# Reading the interface between a nanobody and a DUF4440 protein

The target is a DUF4440 domain-containing protein from Acidobacteriota: MRKRIASVCVLAVLLACRADNPEAQVRKAFEACRVAVEAGDATAAMAPLDPAFRGPEGMDRATARFFLMGTFRQGKVGVTEVRNEVAVQGSEAIQAVDLILTSHGGGLLPQDATQRSFRLTWRKRQGEWLLQSVQSL

The starting binder is a nanobody: QVQLQESGGGLVQAGGSLRLSCAASGSLFSNNGMGWYRQAPGKEREFVAAIRSSGSTRYADSVKGRFTISRDNAKNTVYLQMNSLKPEDTAVYYCAVTDWFLQFAAYWGQGTQVTVSS

The site includes a helix bearing target Phe66, Phe67, Gly70 and Gln74, strand residues such as Leu101, Arg116 and Phe118, and loops around Glu57 and Leu109. The nanobody meets it largely through CDR3. Numbering is sequential along each chain, with no antibody scheme applied.

All structures and binding outcomes here are computed, not measured. Each mutant is compared with the template, the best design so far.

## 1. T98Y

Thr98, in the binder's CDR3, only grazes target Phe67. Assume T98Y is introduced. Is binding predicted to drop?

Yes, steeply. No reliable bound pose emerges, so there are no new contacts to inspect. A large, rigid ring may not fit at this point in the loop.

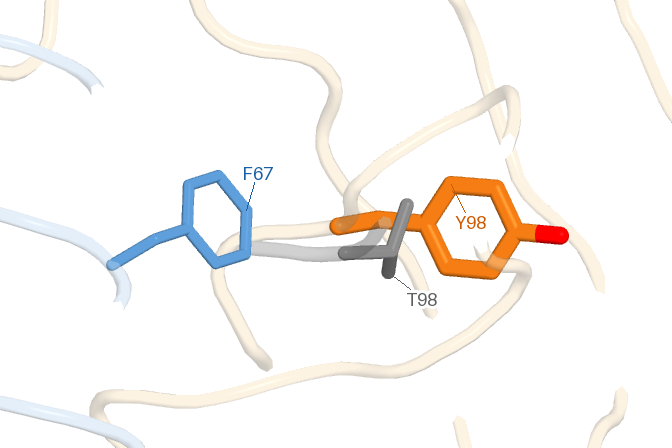
T98Y beside target Phe67, with the old side chain gray, the new one orange and target residues blue. The close-ups each come from a single predicted structure, whose polar contacts are dashed; a bond that most other predictions lack is treated as absent in the text.

## 2. A105W

CDR3's Ala105 lies lightly against target Phe67, Gln74, Leu108 and Leu109. True or false: A105W strengthens predicted binding.

False; it becomes far weaker, and the binder cannot be placed with confidence. A methyl group with so many neighbors probably occupies a space too small for an indole.

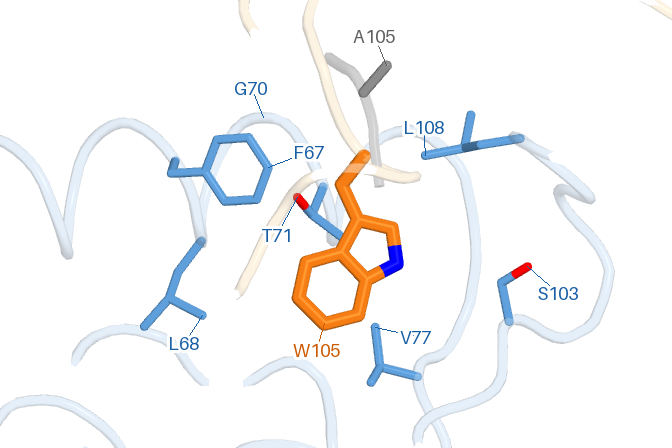
A105W laid onto the template's pose, near target Phe67, Thr71, Val77 and Leu108.

## 3. A106S

Binder Ala106 rests on Gly70 of the target helix. Would A106S hurt the modelled grip?

Yes, badly, leaving no dependable pose. Glycine lets a partner come close to the helix backbone, and a hydroxyl there may be crowded or buried without a hydrogen bond.

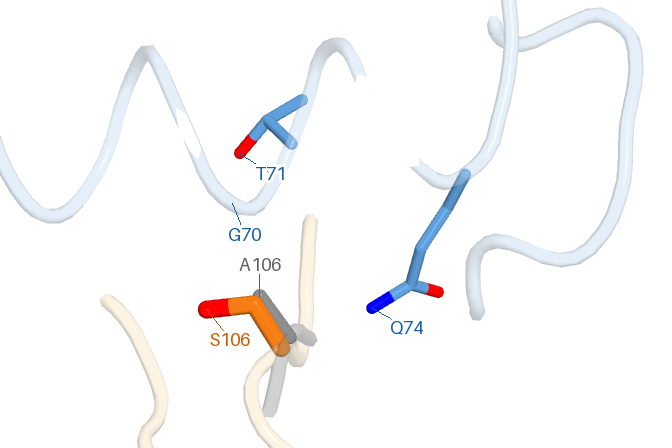
A106S with target Gly70, Thr71 and Gln74.

## 4. F101N

Binder Phe101 packs against target Arg116, Phe118 and Ser136, and makes a backbone hydrogen bond to Arg116. Assume we make F101N. Is binding expected to fall?

No, it is predicted to rise. Asn101 merely brushes Arg116, but binder Trp100 now reaches Phe118 and Ser136, and Thr98 meets target Leu109. Some packing is lost elsewhere, including binder Phe104 against Phe67. Removing the phenyl ring plausibly frees a surface that tryptophan fills better. This mutant becomes the template.

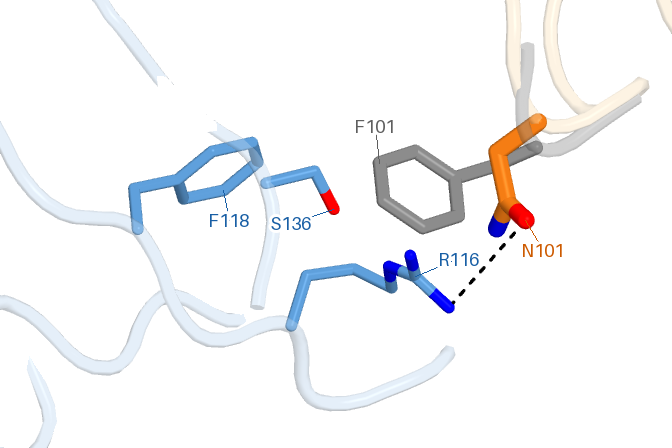
F101N with target Arg116, Phe118 and Ser136.

## 5. Q103E

Binder Gln103 hydrogen-bonds to the backbone of target Leu101, while its own backbone pairs with that of Leu109. True or false: Q103E improves predicted binding.

False; it gets weaker. Glu103 packs on target Arg116 and forms a salt bridge with it, and a few contacts appear elsewhere. However, the Leu101 bond goes, as do Trp100's packing on Phe118 and the bonds from binder Ser53 to Glu57 and Tyr107 to Gly70. A carboxylate cannot donate a hydrogen bond as an amide can, and the new ion pair apparently does not repay the losses.

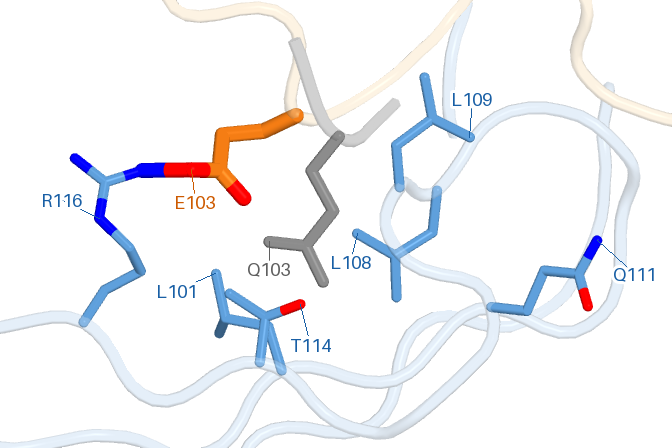
Q103E with target Leu101, Leu109 and Arg116.

## 6. N101E

The template's Asn101 makes only glancing contact with target Arg116. Would N101E hurt the predicted grip?

No, it would improve it. Glu101 packs against Arg116, and a salt bridge to that arginine appears, though from binder Asp99. A few contacts with the target's Gly107–Pro110 loop are lost. The longer, acidic side chain probably suits this positive patch and may help position Arg116 for Asp99. Glu101 is carried forward.

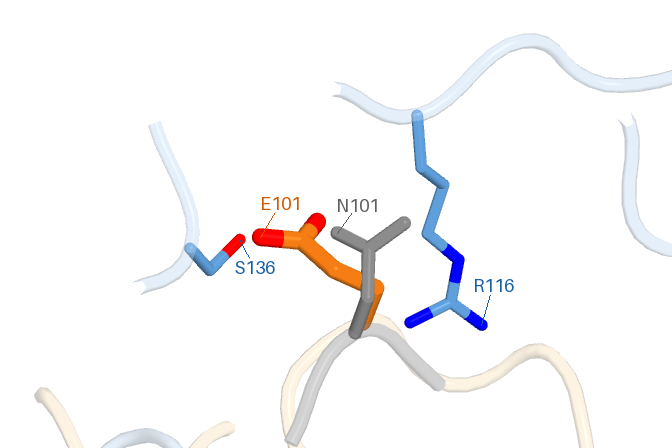
N101E with target Arg116 and Ser136.

## 7. A105P

Binder Ala105 now just skims target Gln74. Assume A105P is introduced. Is binding predicted to drop?

No, it is predicted to stay about level. Pro105 packs on target Leu108, with no clear benefit. The position seems to accept a compact residue, though it does not accept tryptophan. The template keeps alanine.

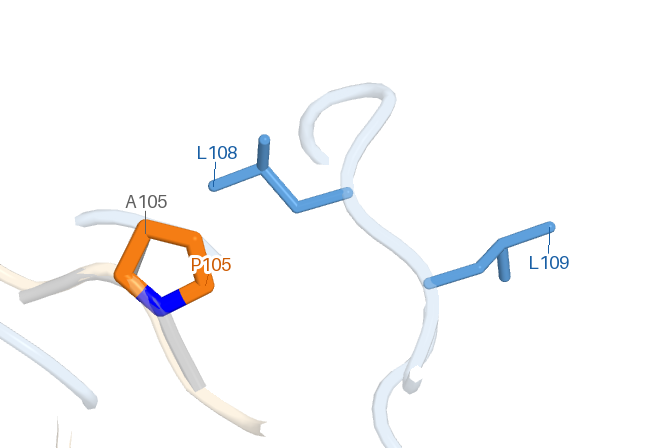
A105P with target Leu108 and Leu109.

## 8. W100I

Binder Trp100 packs on target Pro56, Glu57 and Phe118 and hydrogen-bonds to Ser136. True or false: W100I strengthens modelled binding.

False; it falls sharply, with no trustworthy pose. Isoleucine is hydrophobic too, but it lacks the indole's broad face and NH donor, which probably let one residue link the target's loop and strands.

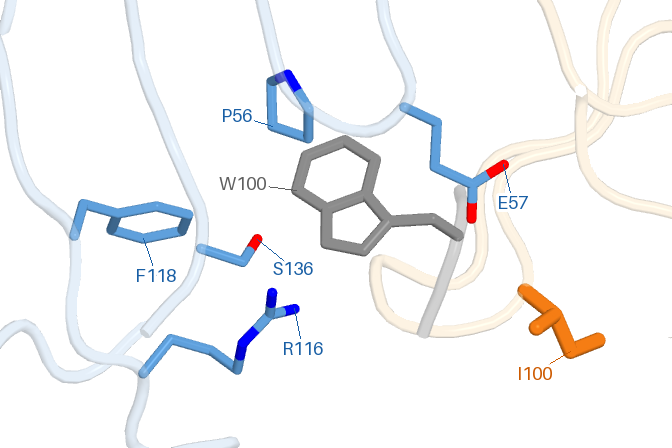
W100I with target Pro56, Glu57, Phe118 and Ser136.

## 9. D99G

Binder Asp99 lies against target Phe67 and forms the salt bridge with Arg116. Would D99G weaken the predicted grip?

Yes, greatly, and no convincing complex is found. Glycine removes both the charge and the packing surface, and may also loosen CDR3.

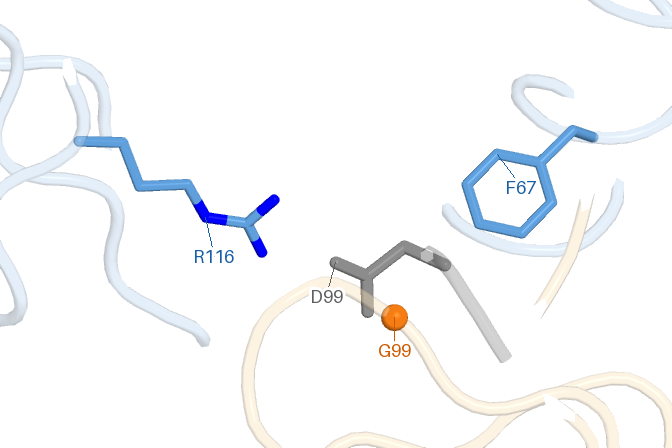
D99G laid onto the template's pose, with target Phe67 and Arg116.

## 10. D99P

Take the same Asp99, between target Phe67 and Arg116, and assume D99P is introduced. Is binding expected to drop?

Yes, heavily, again without a reliable pose. Proline stiffens a backbone whereas glycine frees it, so their shared loss of the aspartate side chain is the simplest explanation. Either could also distort the loop.

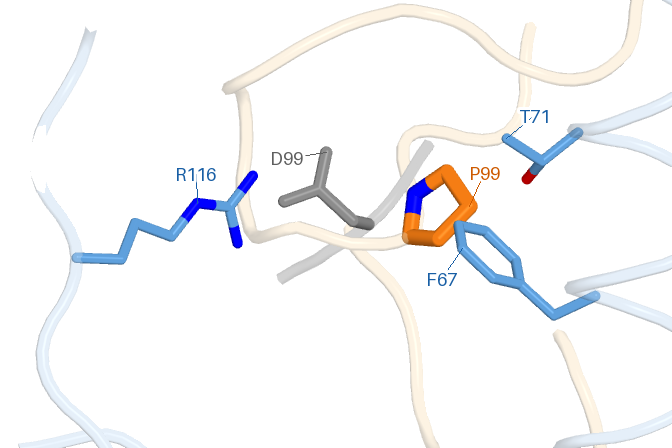
D99P laid onto the template's pose, with target Phe67, Thr71 and Arg116.

## 11. T98L

Binder Thr98 still has only slight contact with target Phe67. True or false: T98L strengthens predicted binding.

True, it improves. Leu98 touches Phe67 just as lightly, so the contacts do not explain the gain. Perhaps a medium, flexible aliphatic side chain supports the loop where tyrosine's ring cannot fit. Leu98 joins Glu101 in the template.

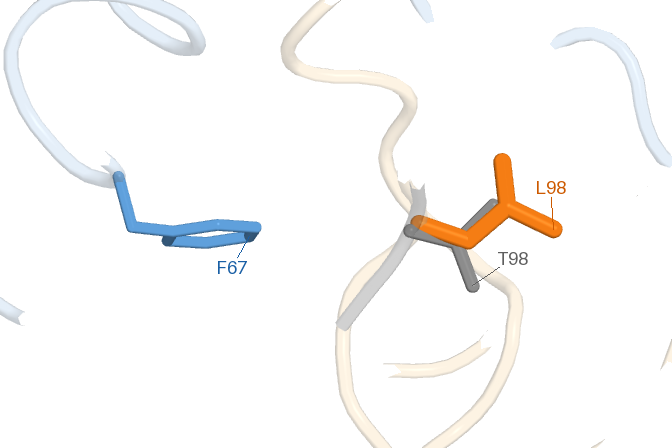
T98L with target Phe67.

## 12. E101L

Binder Glu101 packs against target Arg116. Would E101L hurt the computed grip?

Yes, severely. Leu101 makes a backbone hydrogen bond to Arg116, and binder Val2 gains contact with Phe66. But Asp99 loses its salt bridge, Trp100 leaves Phe118, and binder Leu28 leaves Phe67. Taken with phenylalanine and asparagine, this suggests that position 101 prefers a polar side chain, ideally an acidic one, partly for its effect on the neighbors.

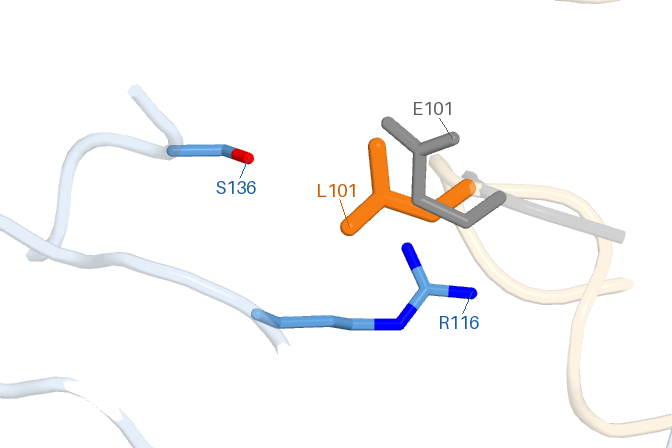
E101L with target Arg116 and Ser136.

## 13. W100I with Leu98 present

In this template, binder Trp100 covers target Pro56, Glu57, Met59 and Phe118 and bonds to Ser136. Assume W100I is made here. Is binding predicted to fall?

Yes, by a wide margin. This time there is a pose to read, and Ile100 keeps only Pro56. Binder Glu101 takes up a hydrogen bond to Ser136, while Val2 and Val97 pack on target Phe66 and Phe67, respectively. These additions apparently cannot replace the indole's reach.

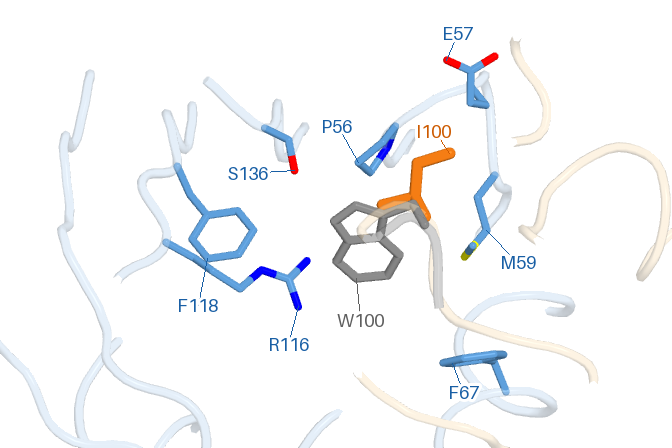
W100I with target Pro56, Glu57, Met59, Phe118 and Ser136.

## 14. F29L

Phe29, in the binder's CDR1, has no consistent contact with the target. True or false: F29L improves predicted binding.

False; it becomes much weaker, and the pose is uncertain. Direct contacts offer no explanation. The ring may brace CDR1 from within, holding its neighbors against the target helix.

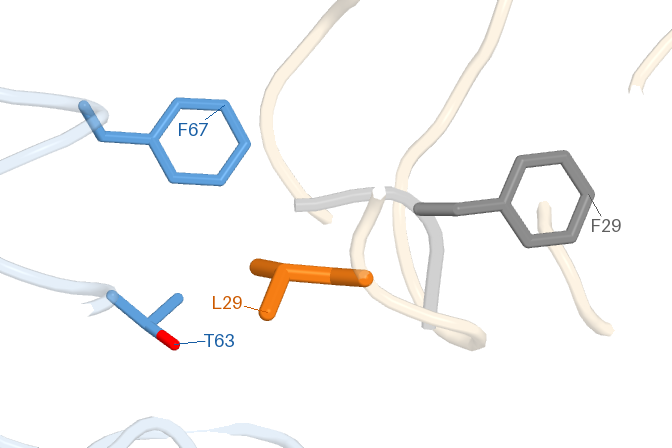
F29L with target Thr63 and Phe67.

## 15. D99G with Leu98 present

Binder Asp99 retains its packing on target Phe67 and its salt bridge to Arg116. Would D99G hurt the predicted grip in this template?

Yes, once again by a large amount and with no dependable pose. Leucine next door does not compensate, which supports a role for the aspartate itself.

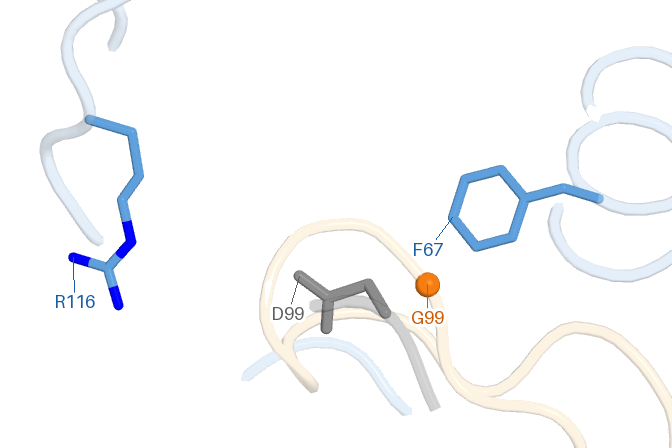
D99G with target Phe67 and Arg116.

## 16. F104L

CDR3's Phe104 packs against target Val77, Leu101, Thr102 and Ser103. Assume F104L is introduced. Is binding expected to drop?

Yes, drastically, and the binder finds no confident placement. Leucine keeps the hydrophobic character but is probably too small, and not flat enough, to cover this strand surface.

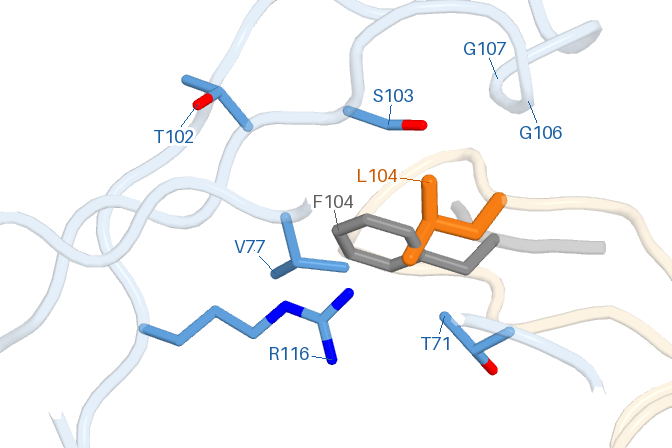
F104L laid onto the template's pose, with target Val77, Thr102 and Ser103.

## What this target wants

The best design is T98L/F101E, predicted to bind far better than the start, with an interface modelled at moderate confidence: QVQLQESGGGLVQAGGSLRLSCAASGSLFSNNGMGWYRQAPGKEREFVAAIRSSGSTRYADSVKGRFTISRDNAKNTVYLQMNSLKPEDTAVYYCAVLDWELQFAAYWGQGTQVTVSS

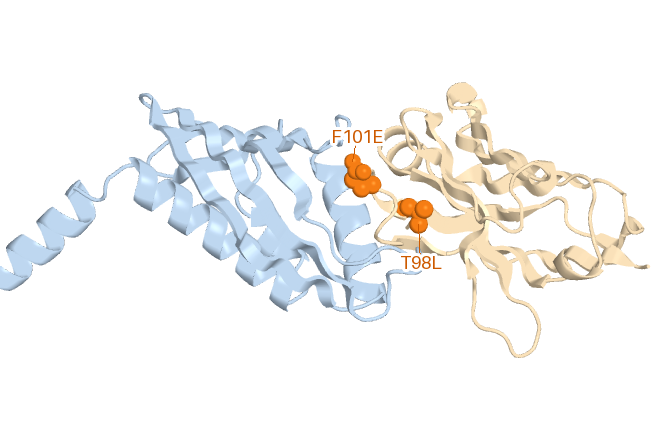
The whole final complex, with the target pale blue, the binder pale orange and the side chains that differ from the start as orange spheres.

The predictions favor two aromatic anchors in CDR3: Trp100 across target Pro56, Glu57, Met59 and Phe118, and Phe104 against the strands at Val77 and Leu101. Near target Arg116 they favor acids at binder positions 99 and 101, but a neutral amide at 103, where Gln103 bonds to both that arginine and the backbone of target Leu101.

Beside the target helix, they favor a compact residue at binder position 105 and alanine at 106. Leucine at 98 and phenylalanine at 29 are preferred despite little direct contact. Binder Tyr107 on Phe66 and Gly70, and framework Tyr37, Phe47 and Trp108 along the target's Leu108–Leu109 loop, also contribute contacts, though no mutation tests them.

The changes to avoid, by these predictions, are large rings at 98 or 105, a hydroxyl at 106, glycine or proline at 99, a hydrophobic side chain at 101, an acid at 103, and smaller aliphatic replacements for the aromatics at 29, 100 and 104.